User: What chemical problem does a binder face on this YozE SAM-like fold from Alkalibacterium? The partner is a 94-residue minibinder.

Target: MEYIQWLEKQEYESSLKNMAKDIQMDYSFPHGKGFDEMLEYFKQSDVDPRIIYLFTWSYSVYLVELRKRVEQLEEEFIREIEEN

Starting binder: SVSDRRIQRLISKLERLLSDLLREMKSLVKWFTDNKVSPAVAAFLASGSGDPYGVDVYTTDSDNVGGVIVTILYSIVKRAENKINKFDRILRRR

Structure prediction before any mutation:
């Protein structure tokens, strides 16, 4: 699951929902890219620095959650090795 | 054999996911470190003045928010590096 899809699902935090709406309406936003490209886009757009802080904080939460999916794949890998 | 190919595909997928995750976490750790986010986050949240996205209320310890995030991300980065190395050793043995 990509960051923007994750961001759209954060219904309990209105600031994240508003940022997701702005990103969806922005055809120039680097969709399908990673943290570095998105950060550079915000810097070049001269957005309010508070938006950059919200972005970097939420991206860190997203990466922590993405790690949980990676751990599930690790368990699958270990199980495959033990069965073979 | 078929099981060897399936194991290779799983390891390759996992290495790509871990490598991508590691790269992004390192970028975030660098940004938080360079910007010393703990004081900046505290100032951002404590000001309470107009927020373009209505960010209120989500920190109970603003002095440590940036430091906690960096510590968590650094721990994840170290674990991911260890896991990539472990999987590389397994691939070389097969």

Advisor: The site is mostly helical, with aromatic and aliphatic side chains interspersed among charged ones. A binder must cover the oily patches without leaving polar groups buried and unpaired. All structures and binding effects here are computed, not measured. Each step makes substitutions in the binder and is compared with the reference, the best design so far.

User: What about Val37→Leu in a loop and Ala42→Ile in helix 2? Neither original residue has a steady target contact.

Advisor: The pair is predicted to be helpful and enters the reference. Leu37 reaches target Tyr53, while Ile42 makes no steady contact. Extra nonpolar contact may contribute, but neither substitution is isolated.

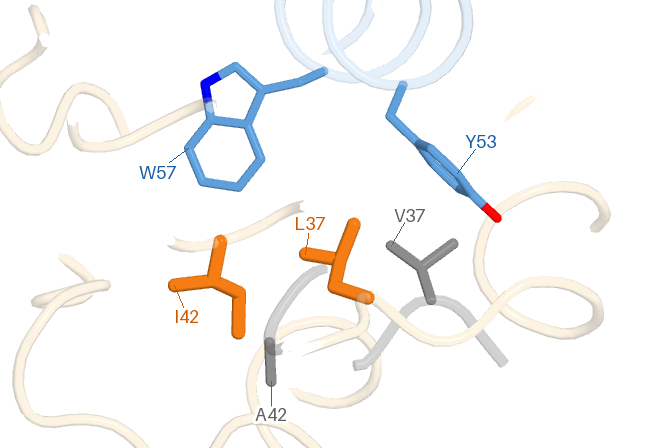
Val37→Leu and Ala42→Ile near target Tyr53 and Trp57, with old side chains gray, new ones orange and target residues blue. Here and below, any dashes link polar atoms that lie close in one sampled model; only those that persist from model to model count as bonds in the text.

User: And Glu24→Gly with Tyr53→Leu? In helix 1, Glu24 hydrogen-bonds to the target's Phe35 backbone and Tyr59, and touches Leu63. The binder's loop Tyr53 lies against target Trp57, Ser60 and Val64, hydrogen-bonding to Ser60.

Advisor: This is predicted to be very harmful. Gly24 only grazes Leu63, and Leu53 meets target Ser60, Val61 and Val64. Both positions lose their hydrogen bonds, and glycine may also weaken the helix.

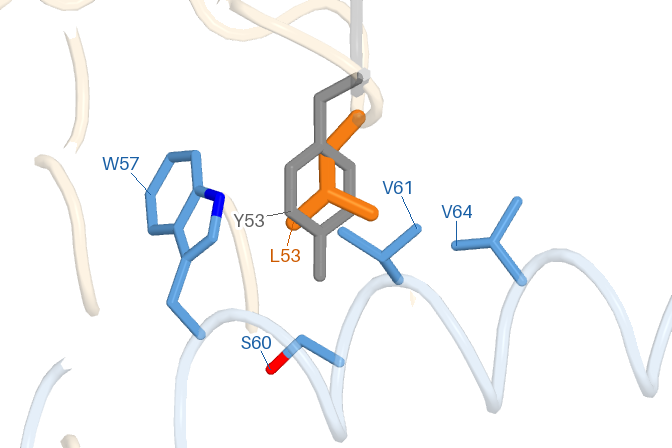
Binder Tyr53→Leu beside target Trp57, Ser60, Val61 and Val64.

User: Take Leu10→Met, Leu37→Val and Leu45→Tyr. These leucines touch target Phe77, Tyr53, and the Leu54–Trp57 pair, respectively.

Advisor: The combination is predicted to be harmful. Met10 adds target Glu80, Val37 keeps Tyr53, and Tyr45 trades Leu54 for Tyr53. Binder Lys83 also approaches target Arg67, so repulsion may play a part.

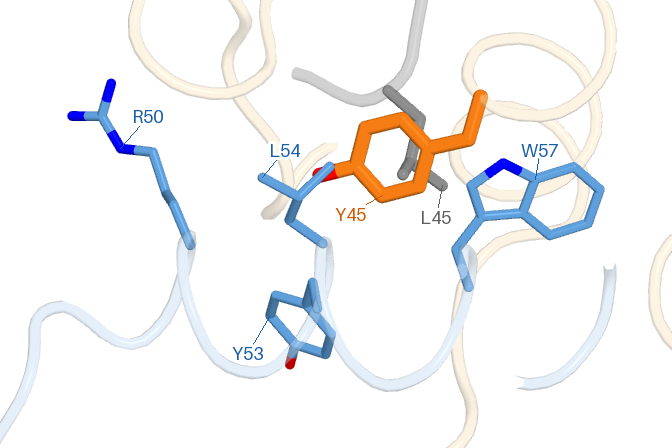
Leu45→Tyr with target Arg50, Tyr53, Leu54 and Trp57, the old binder overlaid on the new pose.

User: What does Leu17→Ile do? This helix 1 leucine just brushes target Leu73.

Advisor: It is predicted to be helpful, so the reference takes it. Ile17 lightly touches target Val70 instead. Its branching may fit better, though such faint contacts explain little.

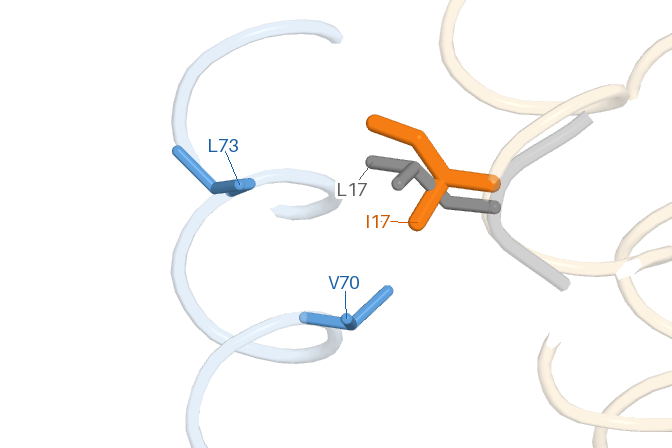
Leu17→Ile beside target Val70 and Leu73.

User: And Lys13→Glu, where the helix 1 lysine has no steady target contact?

Advisor: The charge reversal is predicted to be strongly harmful. Glu13 has no steady contact either, but binder Leu37 loses target Tyr53 and Trp57, and binder Tyr53 loses its Ser60 hydrogen bond. The acidic target may disfavor added negative charge even at a distance.

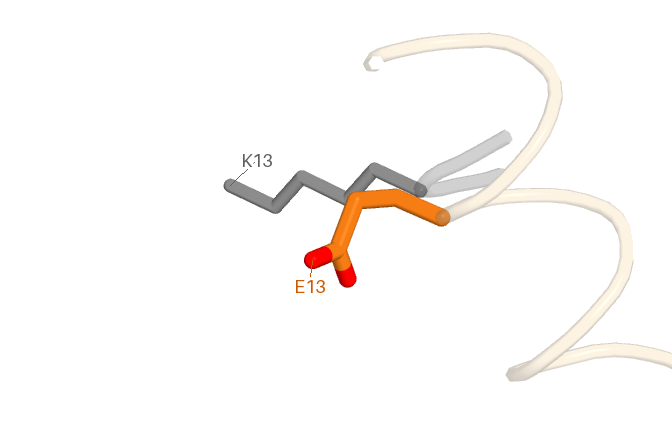
Lys13→Glu, with no target residue close enough to draw.

User: How does Leu28→Ile fare? Leu28 sits in helix 1 against target Phe35, Thr56, Tyr59, Ser60 and Leu63.

Advisor: It is predicted to be harmful. Ile28 keeps these partners except Thr56. The two residues are isomers, so shape probably matters: branching near the backbone seems to fill this hollow less well.

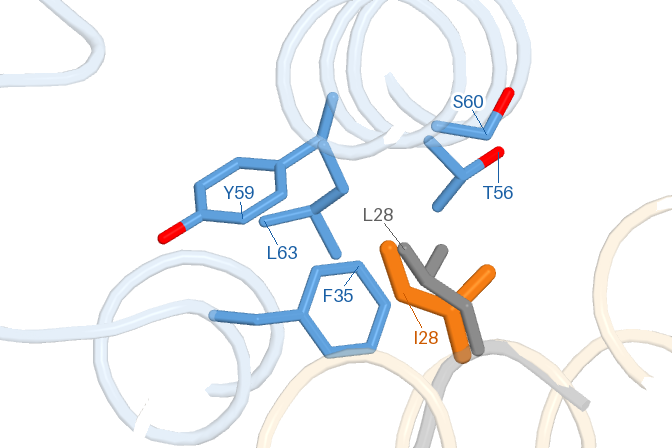
Leu28→Ile among target Phe35, Thr56, Tyr59, Ser60 and Leu63.

User: Consider Leu14→Met, Phe44→Arg and Ile72→Phe. Leu14 touches target Phe77, Phe44 in helix 2 touches Leu54, and Ile72 in helix 3 has no steady partner.

Advisor: Together they are predicted to be harmful. Met14 shifts to target Leu73 and Glu74, Arg44 loses steady contact, and Phe72 reaches Val64. That gain may not repay the lost nonpolar packing, though the blame cannot be divided.

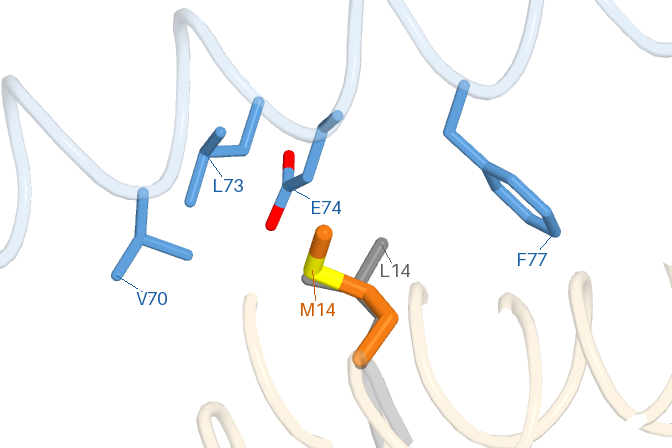
Leu14→Met near target Val70, Leu73, Glu74 and Phe77.

User: What of Trp31→His with Tyr53→Leu? Trp31, in helix 1, covers target Leu39, Ile52, Tyr53 and Thr56, hydrogen-bonding to Thr56. Binder Tyr53 touches target Trp57 and Val64 and hydrogen-bonds to Ser60.

Advisor: This step is predicted to be harmful. His31 touches only Thr56, while Leu53 keeps its neighbors and adds target Val61. Both hydrogen bonds disappear, and the smaller histidine ring probably leaves nonpolar surface uncovered.

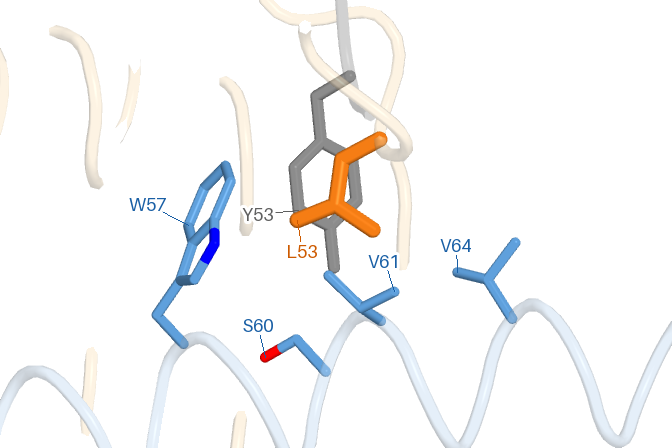
Binder Tyr53→Leu with target Trp57, Ser60, Val61 and Val64.

User: And Glu24→Val alone? The glutamate lies against target Phe35, Tyr59 and Leu63, hydrogen-bonding to the first two.

Advisor: It is predicted to be very harmful. Val24 touches all three but forms neither hydrogen bond. This suggests that the carboxylate supplies something nonpolar packing cannot replace.

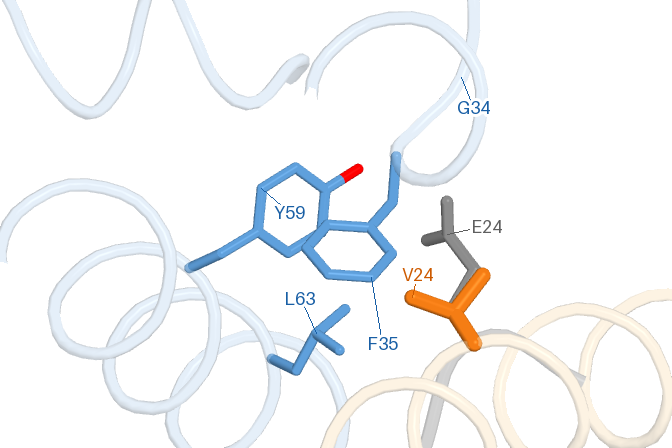
Glu24→Val beside target Gly34, Phe35, Tyr59 and Leu63.

User: What if Glu24→Arg, at that same hydrogen-bonding position, accompanies Phe32→Ile? Phe32 rests on target Thr56.

Advisor: The pair is predicted to be severely harmful. No reliable bound arrangement emerges, so new contacts cannot be assigned. Arginine cannot accept hydrogen bonds as a carboxylate does, a plausible cause, although Ile32 may contribute.

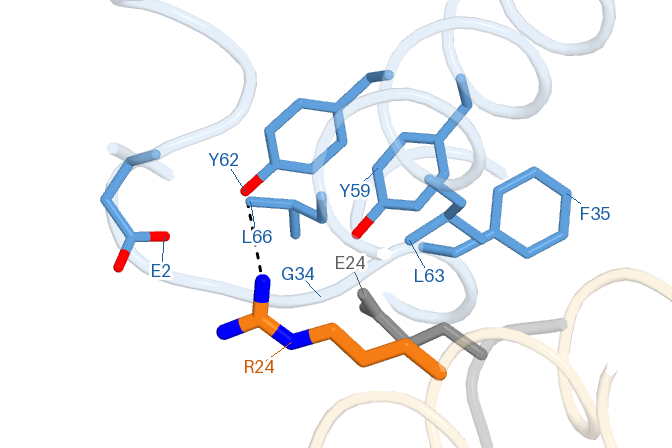
Glu24→Arg with target residues including Phe35, Tyr59, Tyr62 and Leu63.

User: How about Arg6→Gln, Leu10→Met and Phe44→Asp? The originals graze target Glu80, touch Phe77 and touch Leu54, respectively.

Advisor: The set is predicted to be harmful. Met10 keeps Phe77, but Gln6 and Asp44 have no steady partners, and binder Leu37, Leu45 and Tyr53 all lose target Trp57. Replacing a ring with a charge may unsettle this nonpolar patch.

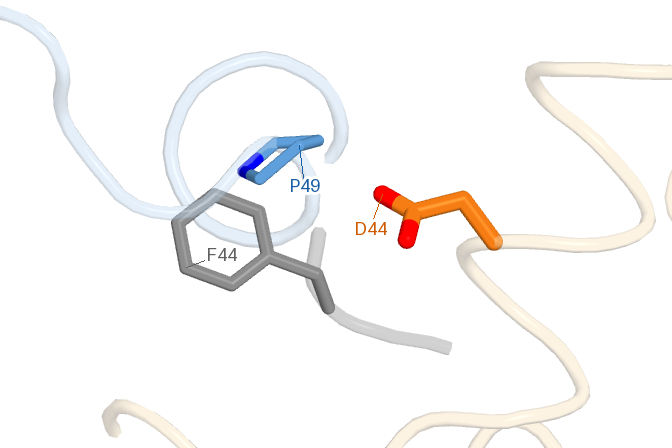
Phe44→Asp near target Pro49, the old binder overlaid on the new pose.

User: Take Leu37→Gln, Val41→Leu and Pro52→Ala. Leu37 touches target Tyr53 and Trp57, Val41 in helix 2 touches Tyr53, and the loop's Pro52 touches Val61.

Advisor: These are predicted to be helpful, and all three join the reference. Gln37 has no steady contact, Leu41 keeps Tyr53, and Ala52 skims Trp57 and Val61. Binder Ala40 and Phe44 now also meet target Tyr53. Helix 2 may settle better around that ring, making leucine at 37 dispensable, but no single substitution can be credited.

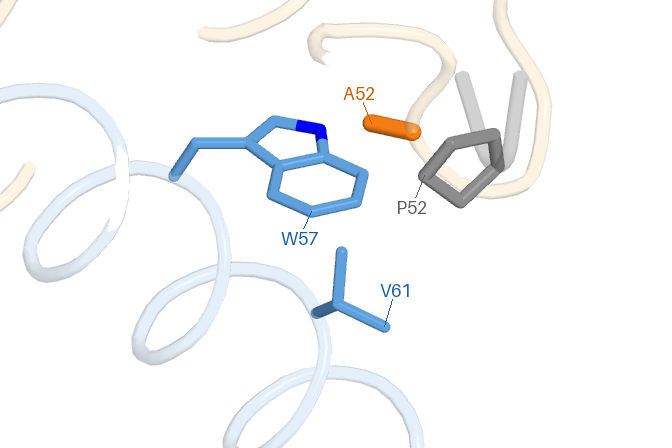
Pro52→Ala beside target Trp57 and Val61.

User: And Ser38→Asp? This loop serine makes only glancing contact with target Tyr53.

Advisor: It is predicted to be harmless, with no clear gain, so the reference keeps serine. Asp38 hydrogen-bonds to target Tyr53, while binder Leu18 loses target Arg67. The new bond may merely repay the cost of shedding water.

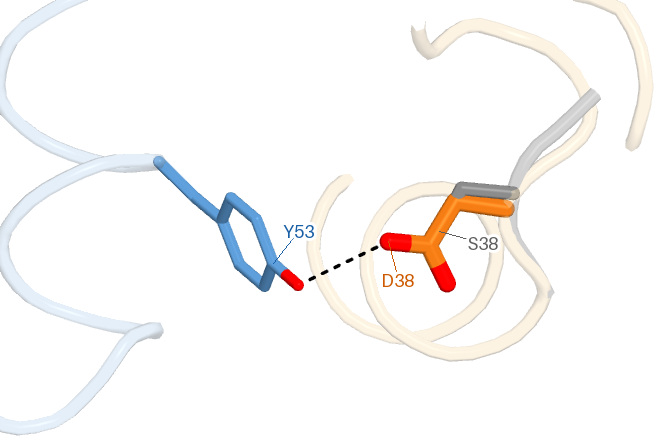
Ser38→Asp beside target Tyr53.

User: What does Lys13→Glu do in this reference? The lysine still lacks a steady partner.

Advisor: It is again predicted to be harmful, though less severely. Glu13 makes no steady contact, so direct contacts offer no explanation. Long-range repulsion remains possible, as does an effect on the binder's own helix.

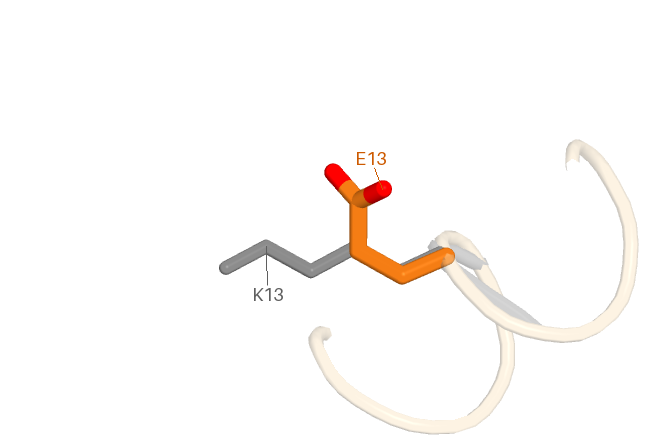
Lys13→Glu, with no target residue near enough to show.

User: Consider Leu21→Val, Ser27→Asp and Asp51→Asn. Leu21 touches target Leu63, Leu66 and Arg67. Ser27 touches Phe35 and hydrogen-bonds to Asp36, and the loop's Asp51 grazes Trp57.

Advisor: The trio is predicted to be highly harmful. Val21 retains only Leu66, Asp27 keeps Phe35 but faces the like charge of Asp36, and Asn51 has no steady contact. Lost packing and repulsion could both contribute.

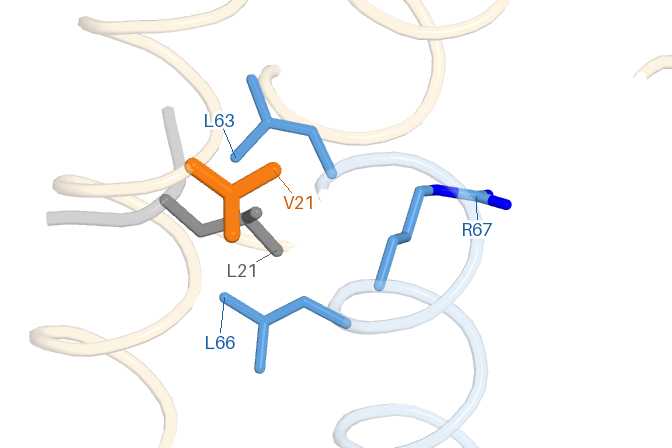
Leu21→Val beside target Leu63, Leu66 and Arg67.

User: And Glu24→Asp with Ile90→Leu? Glu24 hydrogen-bonds to target Phe35 and Tyr59, while Ile90 in helix 3 has no steady partner.

Advisor: This is predicted to be harmful. Asp24 keeps both hydrogen bonds, Leu90 brushes target Ile81, and binder Leu18 loses target Arg67. The loss is milder than in the other steps at position 24, consistent with the carboxylate mattering. Its shorter reach may strain the fit, but Leu90 could also be responsible.

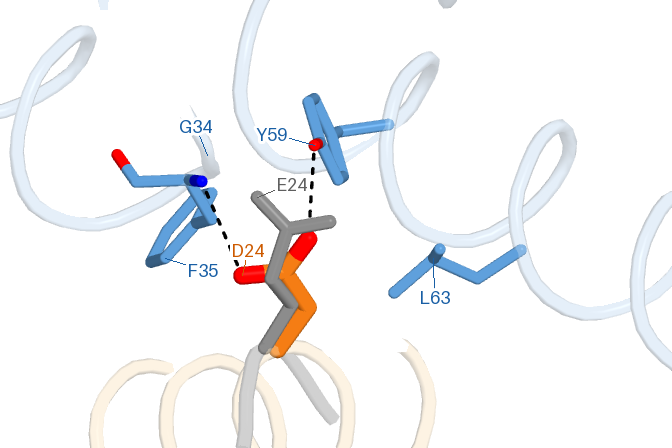
Glu24→Asp beside target Gly34, Phe35, Tyr59 and Leu63.

User: Which design is best overall?

Advisor: The reference carrying Leu17→Ile, Val37→Gln, Val41→Leu, Ala42→Ile and Pro52→Ala relative to the start. It is predicted to be far better than the starting binder, with a confidently modelled interface.

Final binder: SVSDRRIQRLISKLERILSDLLREMKSLVKWFTDNKQSPALIAFLASGSGDAYGVDVYTTDSDNVGGVIVTILYSIVKRAENKINKFDRILRRR

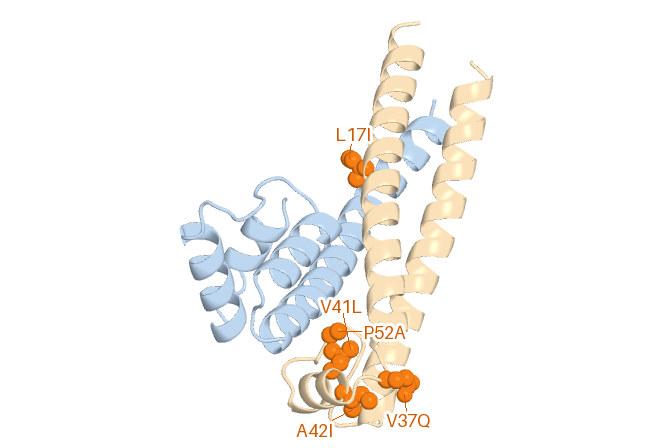
The final complex, with the target pale blue, the binder pale orange and side chains that differ from the start as orange spheres.

User: So what does this target want from a binder?

Advisor: The predictions favor a long nonpolar face on helix 1: binder Leu10 and Leu14 on target Phe77, Ile17 and Leu18 on Val70, Leu21 and Leu28 around Leu63, and a large ring, Trp31, over Tyr53 and Thr56. Within that face they favor Glu24, hydrogen-bonding to the target's Phe35 backbone and Tyr59, and a neutral donor, Ser27, beside target Asp36.

On helix 2, they favor nonpolar Ala40, Leu41 and Phe44 around target Tyr53. Binder Arg6 pairs with target Glu80, and helix 3 adds Ile76 against target Val64 and Arg67.

The clearest things to avoid, each tested alone, are valine at binder position 24, isoleucine at 28 and glutamate at 13. With less certainty, because the substitutions come in groups, the predictions also disfavor smaller side chains at 21 and 31, an acid at 27, a charge at 44 and leucine at 53.